Minibinder variants against 3-isopropylmalate dehydratase

The binder covered a mostly helical surface of 3-isopropylmalate dehydratase from a Nitrospinota bacterium, where nonpolar side chains lay beside polar and charged ones. All structures and outcomes here came from computation, not experiment.

Target sequence: MAIKGRVFRFGDNISTDVHLSVKYRPPETGLDELKRDAFKEIDPAFSSSVRQGDLVVAGENFGLVSSRADAAVVLRELGVSCVLAKSFGHMFYRNALNMGLPVIECDTDSISAGDEVEVDPEAGLVRAGAEEIAFAPIPTAIMKMIDAGGLVPLIQKEGGYPA

Starting binder, 77 residues and the first baseline: GKTIKEMIKELEELVERFEKLYEEFPEFVRKEDVDEFKLLLRYFKENAGSEEERLLLNFAISNVKDKIEEVDELKRQ

The first variant combined Y43I in binder helix 2 with D66W in helix 3. Y43 had rested on target I155 and Y161, while D66 touched target M91 and paired with R94. Following these edits, the binder was predicted to bind far less tightly. No reliable pose emerged, leaving the cause unresolved.

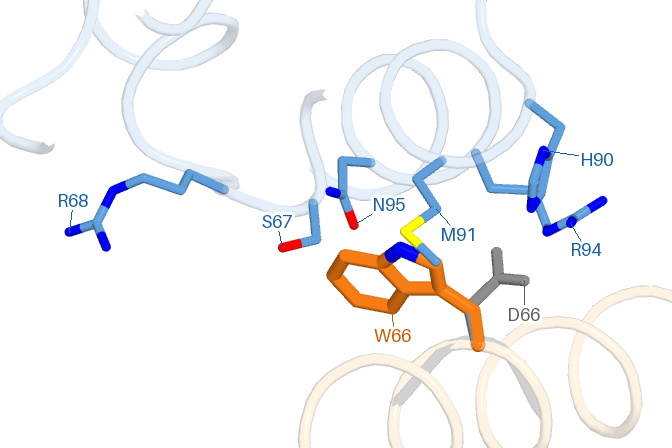
D66W laid onto the starting pose near target M91 and R94, with the old side chain gray, the new one orange and target residues blue. Here and below, any dashes link polar atoms that lie close in one sampled model; only those that persist from model to model count as bonds in the text.

L55T, F59L and D66R changed helix 3. L55 had touched target P139, F59 had spanned R94, L97, N98 and M145, and D66 had paired with R94. The predicted consequence for complex formation was a large loss. Binder L59 kept only target M145, and R66 lost the salt bridge. Reduced packing and the reversed charge may both have contributed.

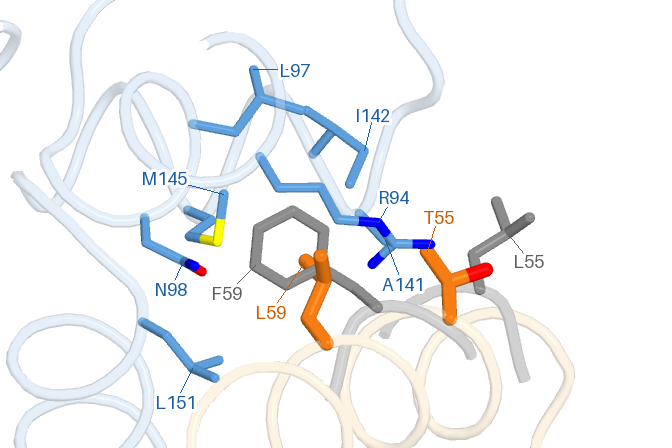
F59L and L55T near target A141, I142 and M145.

N47H and F59R replaced a hydrogen-bond partner of target Y161 and the ring spanning R94, L97, N98 and M145. Affinity was estimated to be lower than the baseline's. Binder H47 only grazed the target, and R59 retained just target M145. A charged chain probably substituted poorly for the broad nonpolar ring.

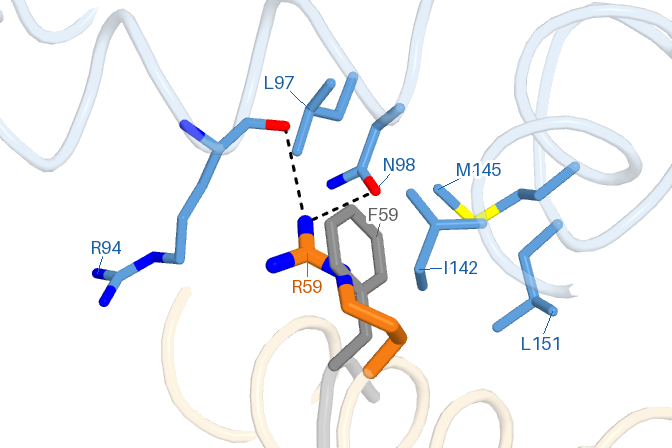
F59R near target R94, L97, N98 and M145.

E36D, L39I and E52H came next. E36 had touched target V152, L39 had met I155 and Y161, and E52 had paired with K144. The computed verdict was roughly neutral, and the baseline stayed. Binder D36 kept its contact, I39 loosened, and H52 lost the salt bridge, suggesting that this bridge was not essential.

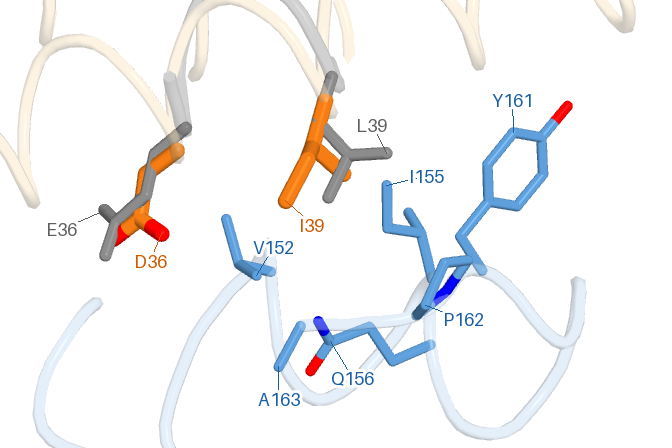
L39I and E36D near target V152, I155 and Y161.

L39M was combined with N58S and N63L. L39 had lain against target I155 and Y161, N58 had no stable partner, and N63 had brushed target R94 and N98. Following these edits, the binder was predicted to bind more tightly, and all three entered the baseline. Binder M39 added target Q156, and L63 settled against N98. Binder Y43 and F59 also extended their contacts, although E46 and N47 lost hydrogen bonds to target Y161. Better packing may have outweighed those losses, but no single edit could be credited.

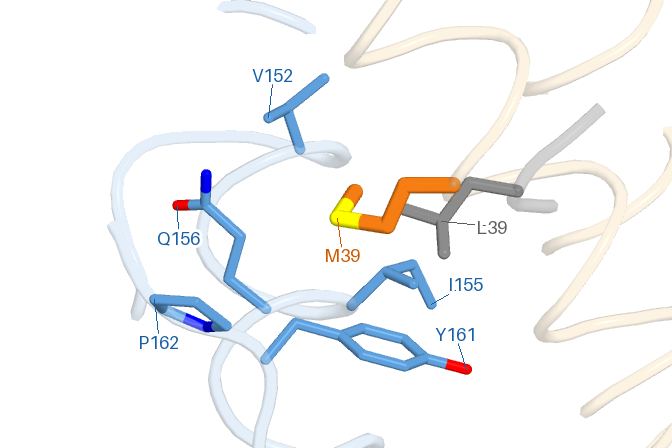
L39M near target I155, Q156 and Y161.

E36Q, E52M and L55G altered the partners of target V152, K144 and I142, respectively. The modelled effect on complex formation was a large loss. Binder Q36 held its contact, M52 lost the salt bridge, and G55 had no lasting partner. Since the bridge had seemed dispensable, glycine was a plausible cause, removing packing and perhaps loosening the helix.

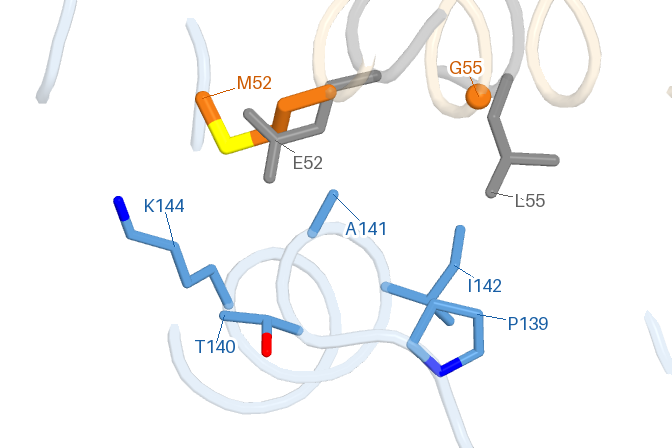
E52M and L55G near target A141, I142 and K144.

E36Y, Y43K and F44W changed helix 2. E36 had touched target V152, Y43 had covered I155, E158, G159 and Y161, and F44 had grazed I155. Estimated affinity fell far below the baseline's. Binder Y36 kept its partner, K43 reached only target I155, and W44 made no stable contact. Losing the tyrosine's broad coverage probably mattered.

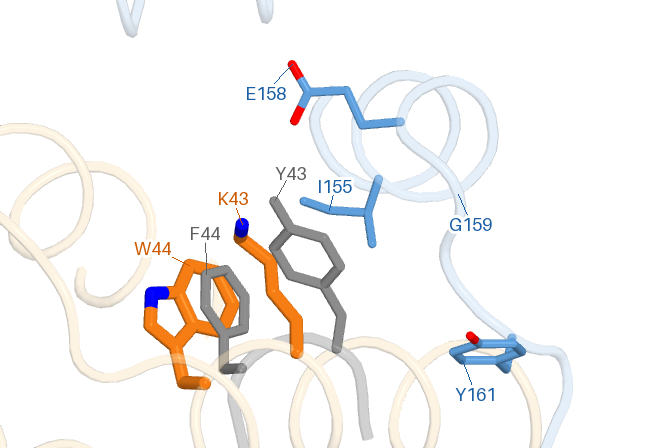
Y43K and F44W near target I155, E158, G159 and Y161.

L40R and E73K replaced a helix 2 leucine on target L151 and I155 and a helix 3 glutamate paired with target K23 and R68. The computed verdict was a loss. Binder R40 still packed, but brought charge to a nonpolar patch, while K73 lost both salt bridges. Either could have been responsible.

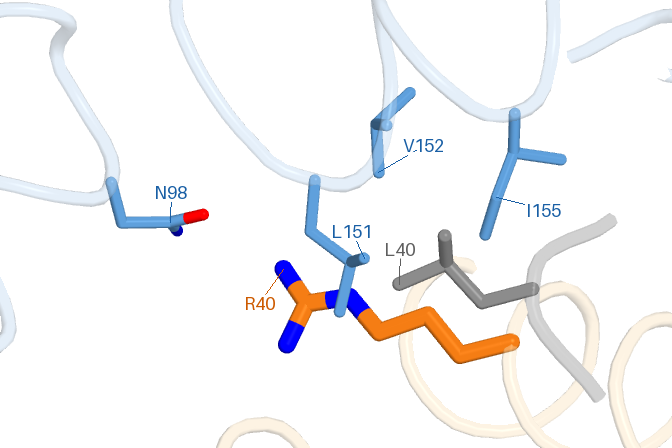
L40R near target L151, V152 and I155.

L40I, E46Y and A60L followed. L40 had contacted target L151 and I155, while binder E46 and A60 had skimmed target Y161 and L151, respectively. With these edits, the binder was expected to bind far less tightly. Binder I40 traded target L151 for V152, L60 pressed on L151, and Y46 found no partner. Bulk at position 60 may have displaced neighboring contacts.

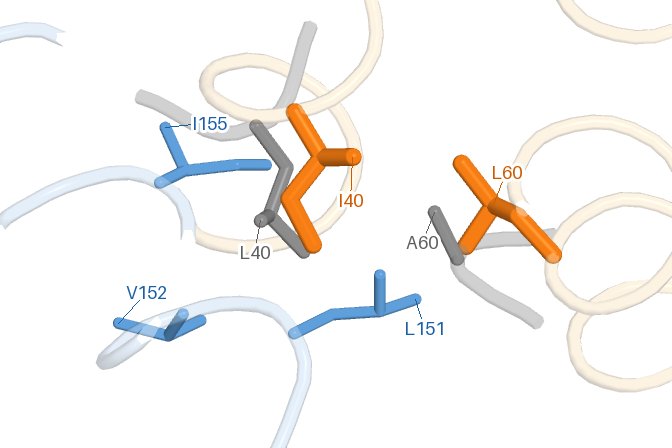
L40I and A60L near target L151, V152 and I155.

F59P and A60H changed adjacent helix 3 residues. F59 had covered target L97, N98, I142 and M145, and A60 had just reached L151. The predicted consequence for the complex was a large loss. The binder could not be placed reliably. Proline may have disrupted the helix besides removing the ring.

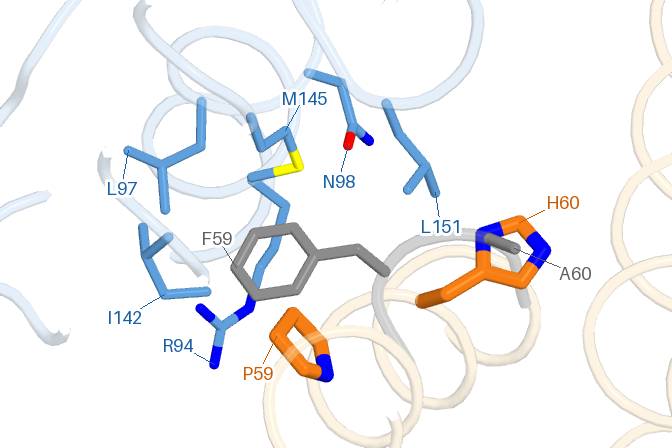
F59P and A60H near target L97, N98, M145 and L151.

L40F and F59L exchanged side chains between the site on target L151 and I155 and the site on L97, N98, I142 and M145. Affinity was estimated to be lower than the baseline's. Binder F40 added target V152, but L59 touched only R94 and M145. A ring at 40 apparently could not make up for one removed from 59.

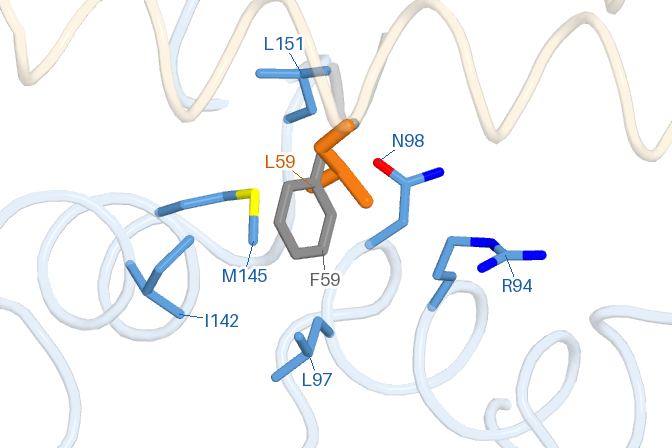
F59L near target R94, L97, N98, I142 and M145.

E73K and L74I lay near the binder's C-terminus, where E73 had paired with target K23 and R68, and L74 had brushed R68. The modelled verdict was a loss. Binder K73 merely grazed target S67, and I74 had no stable contact. Although binder E70 gained a bridge to target R68, lysine probably suited this positive patch poorly.

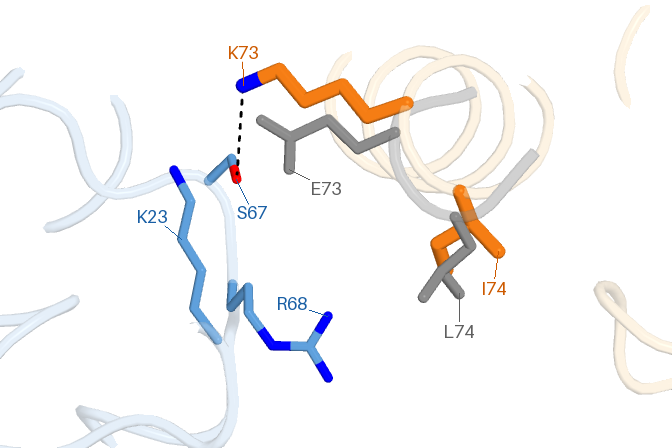
E73K and L74I near target K23, S67 and R68.

M39Y, L63M and E73R came together. M39 had touched target I155, Q156 and Y161, L63 had met N98, and E73 had bridged K23 and R68. Following these edits, predicted binding was far weaker. Binder Y39 hydrogen-bonded to the target G159 backbone and M63 added target L151 and V152, but binder R73 sat close to target R68. Repulsion and lost packing elsewhere on helix 2 may have outweighed the additions.

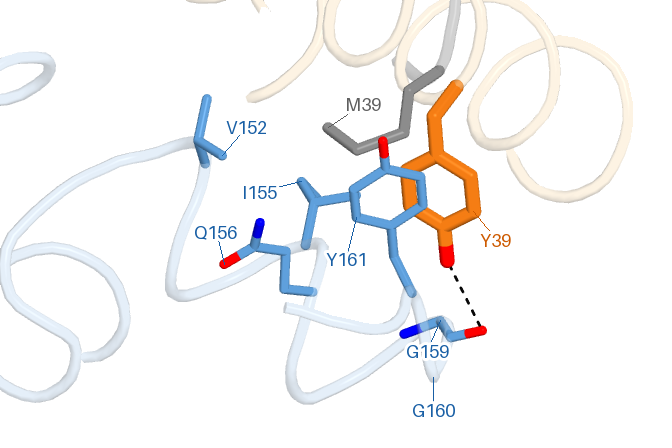
M39Y near target I155, Q156, G159 and Y161.

M39H and L63Y replaced the methionine on target I155, Q156 and Y161 and the leucine on N98. The computed effect on complex formation was a large loss. Binder H39 retained only target Y161, while Y63 added M99, L151 and V152. Thinner packing at 39 or crowding at 63 could explain the result.

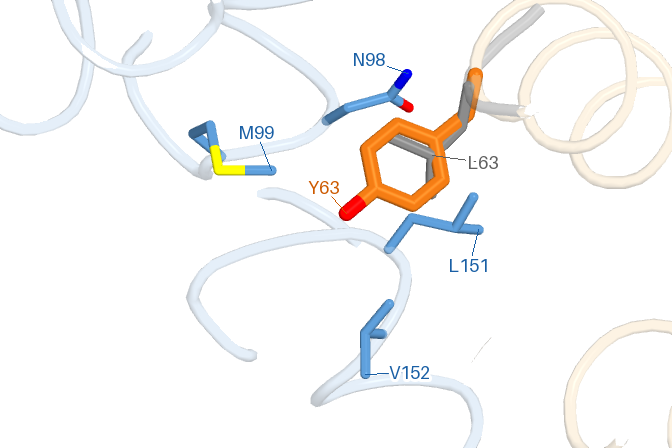
L63Y near target N98, M99, L151 and V152.

R42F, L55F and A60Q altered residues that had touched target Y161, I142 and, faintly, L151, respectively. Affinity was estimated to be far below the baseline's. Binder F42 lost contact, F55 shifted to target P139, and Q60 met L151. Binder M39 and Y43 also lost partners, again suggesting that bulk at 60 might disturb helix 2's fit.

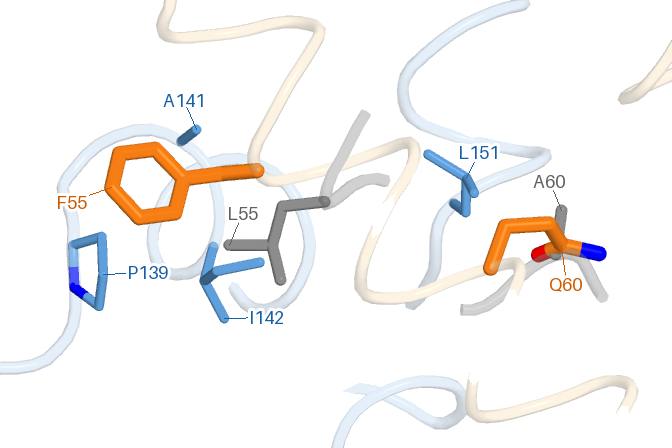
L55F and A60Q near target P139, I142 and L151.

Y43E was combined with E70M and L74S. Y43 had covered target I155, E158, G159 and Y161, while E70 had leaned on target R68 and L74 had grazed it. The predicted verdict was a large loss. Binder E43 kept only target I155 and G159, M70 scarcely reached R68, and S74 had no partner. Removing the ring and an acid beside the arginine may both have hurt.

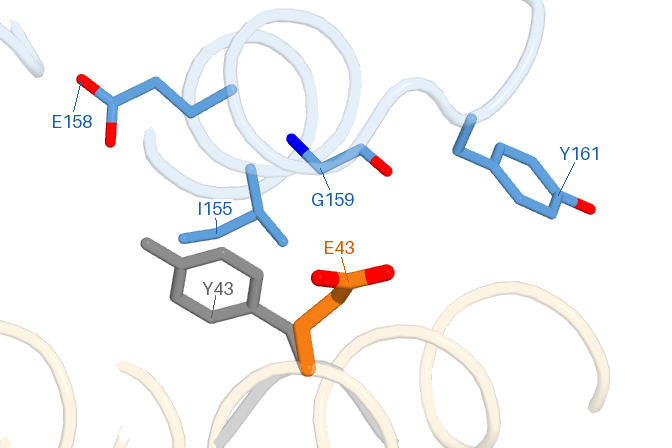
Y43E near target I155, E158, G159 and Y161.

S62D and L74D changed helix 3, where S62 had hydrogen-bonded to target R94 and L74 had brushed R68. Following these edits, the binder was predicted to bind more tightly, and both entered the baseline. Binder D62 formed a salt bridge with target R94, and D74 formed one with R68. Target R94 also gained hydrogen bonds to binder S58 while losing its bridge to D66. Charge complementarity was the likely reason, though neither edit was tested alone.

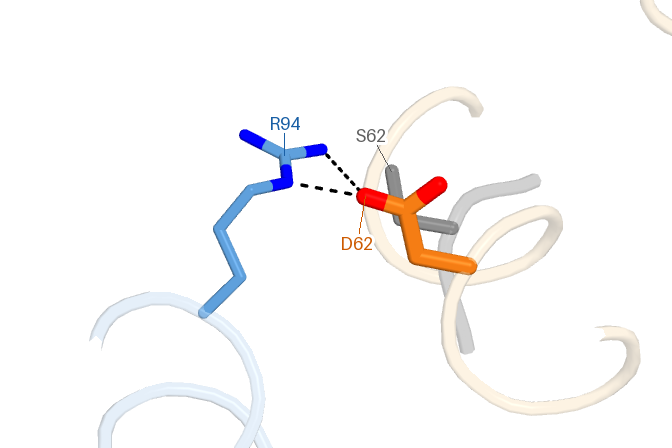
S62D beside target R94.

This variant was the best overall. It carried L39M, N58S, S62D, N63L and L74D, had a confidently modelled interface, and was predicted to bind far better than the starting design.

Final sequence: GKTIKEMIKELEELVERFEKLYEEFPEFVRKEDVDEFKMLLRYFKENAGSEEERLLLSFAIDLVKDKIEEVDEDKRQ

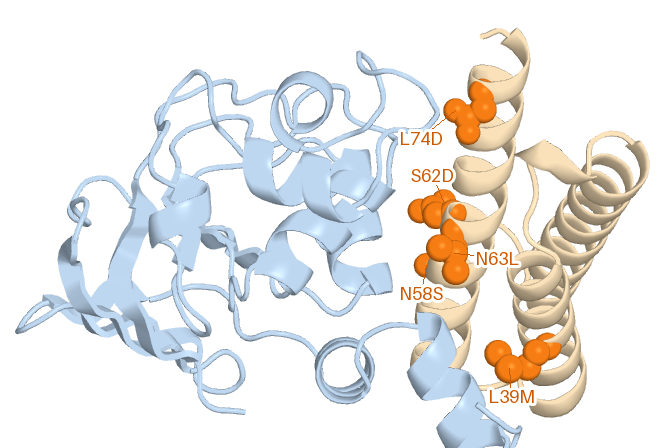
The final complex, with the target pale blue, the binder pale orange and side chains that differ from the start as orange spheres.

The predictions favored a nonpolar center supported by acidic side chains, although edits always came in groups, so each preference remained an inference. Aromatic rings appeared to carry the center, with binder Y43 against target I155, E158, G159 and Y161, and binder F59 across target R94, L97, N98, I142 and M145. Around them, the favored binder had methionine at 39, leucines at 40, 55 and 63, and a small alanine at 60. Its acids faced positive target residues, with D62 at R94, E73 at K23 and R68, and D74 at R68. The predictions argued against removing either ring, enlarging position 60, placing rings at 39 and 63, putting positive charge at 66 or 73, or introducing glycine or proline into the contact face of helix 3.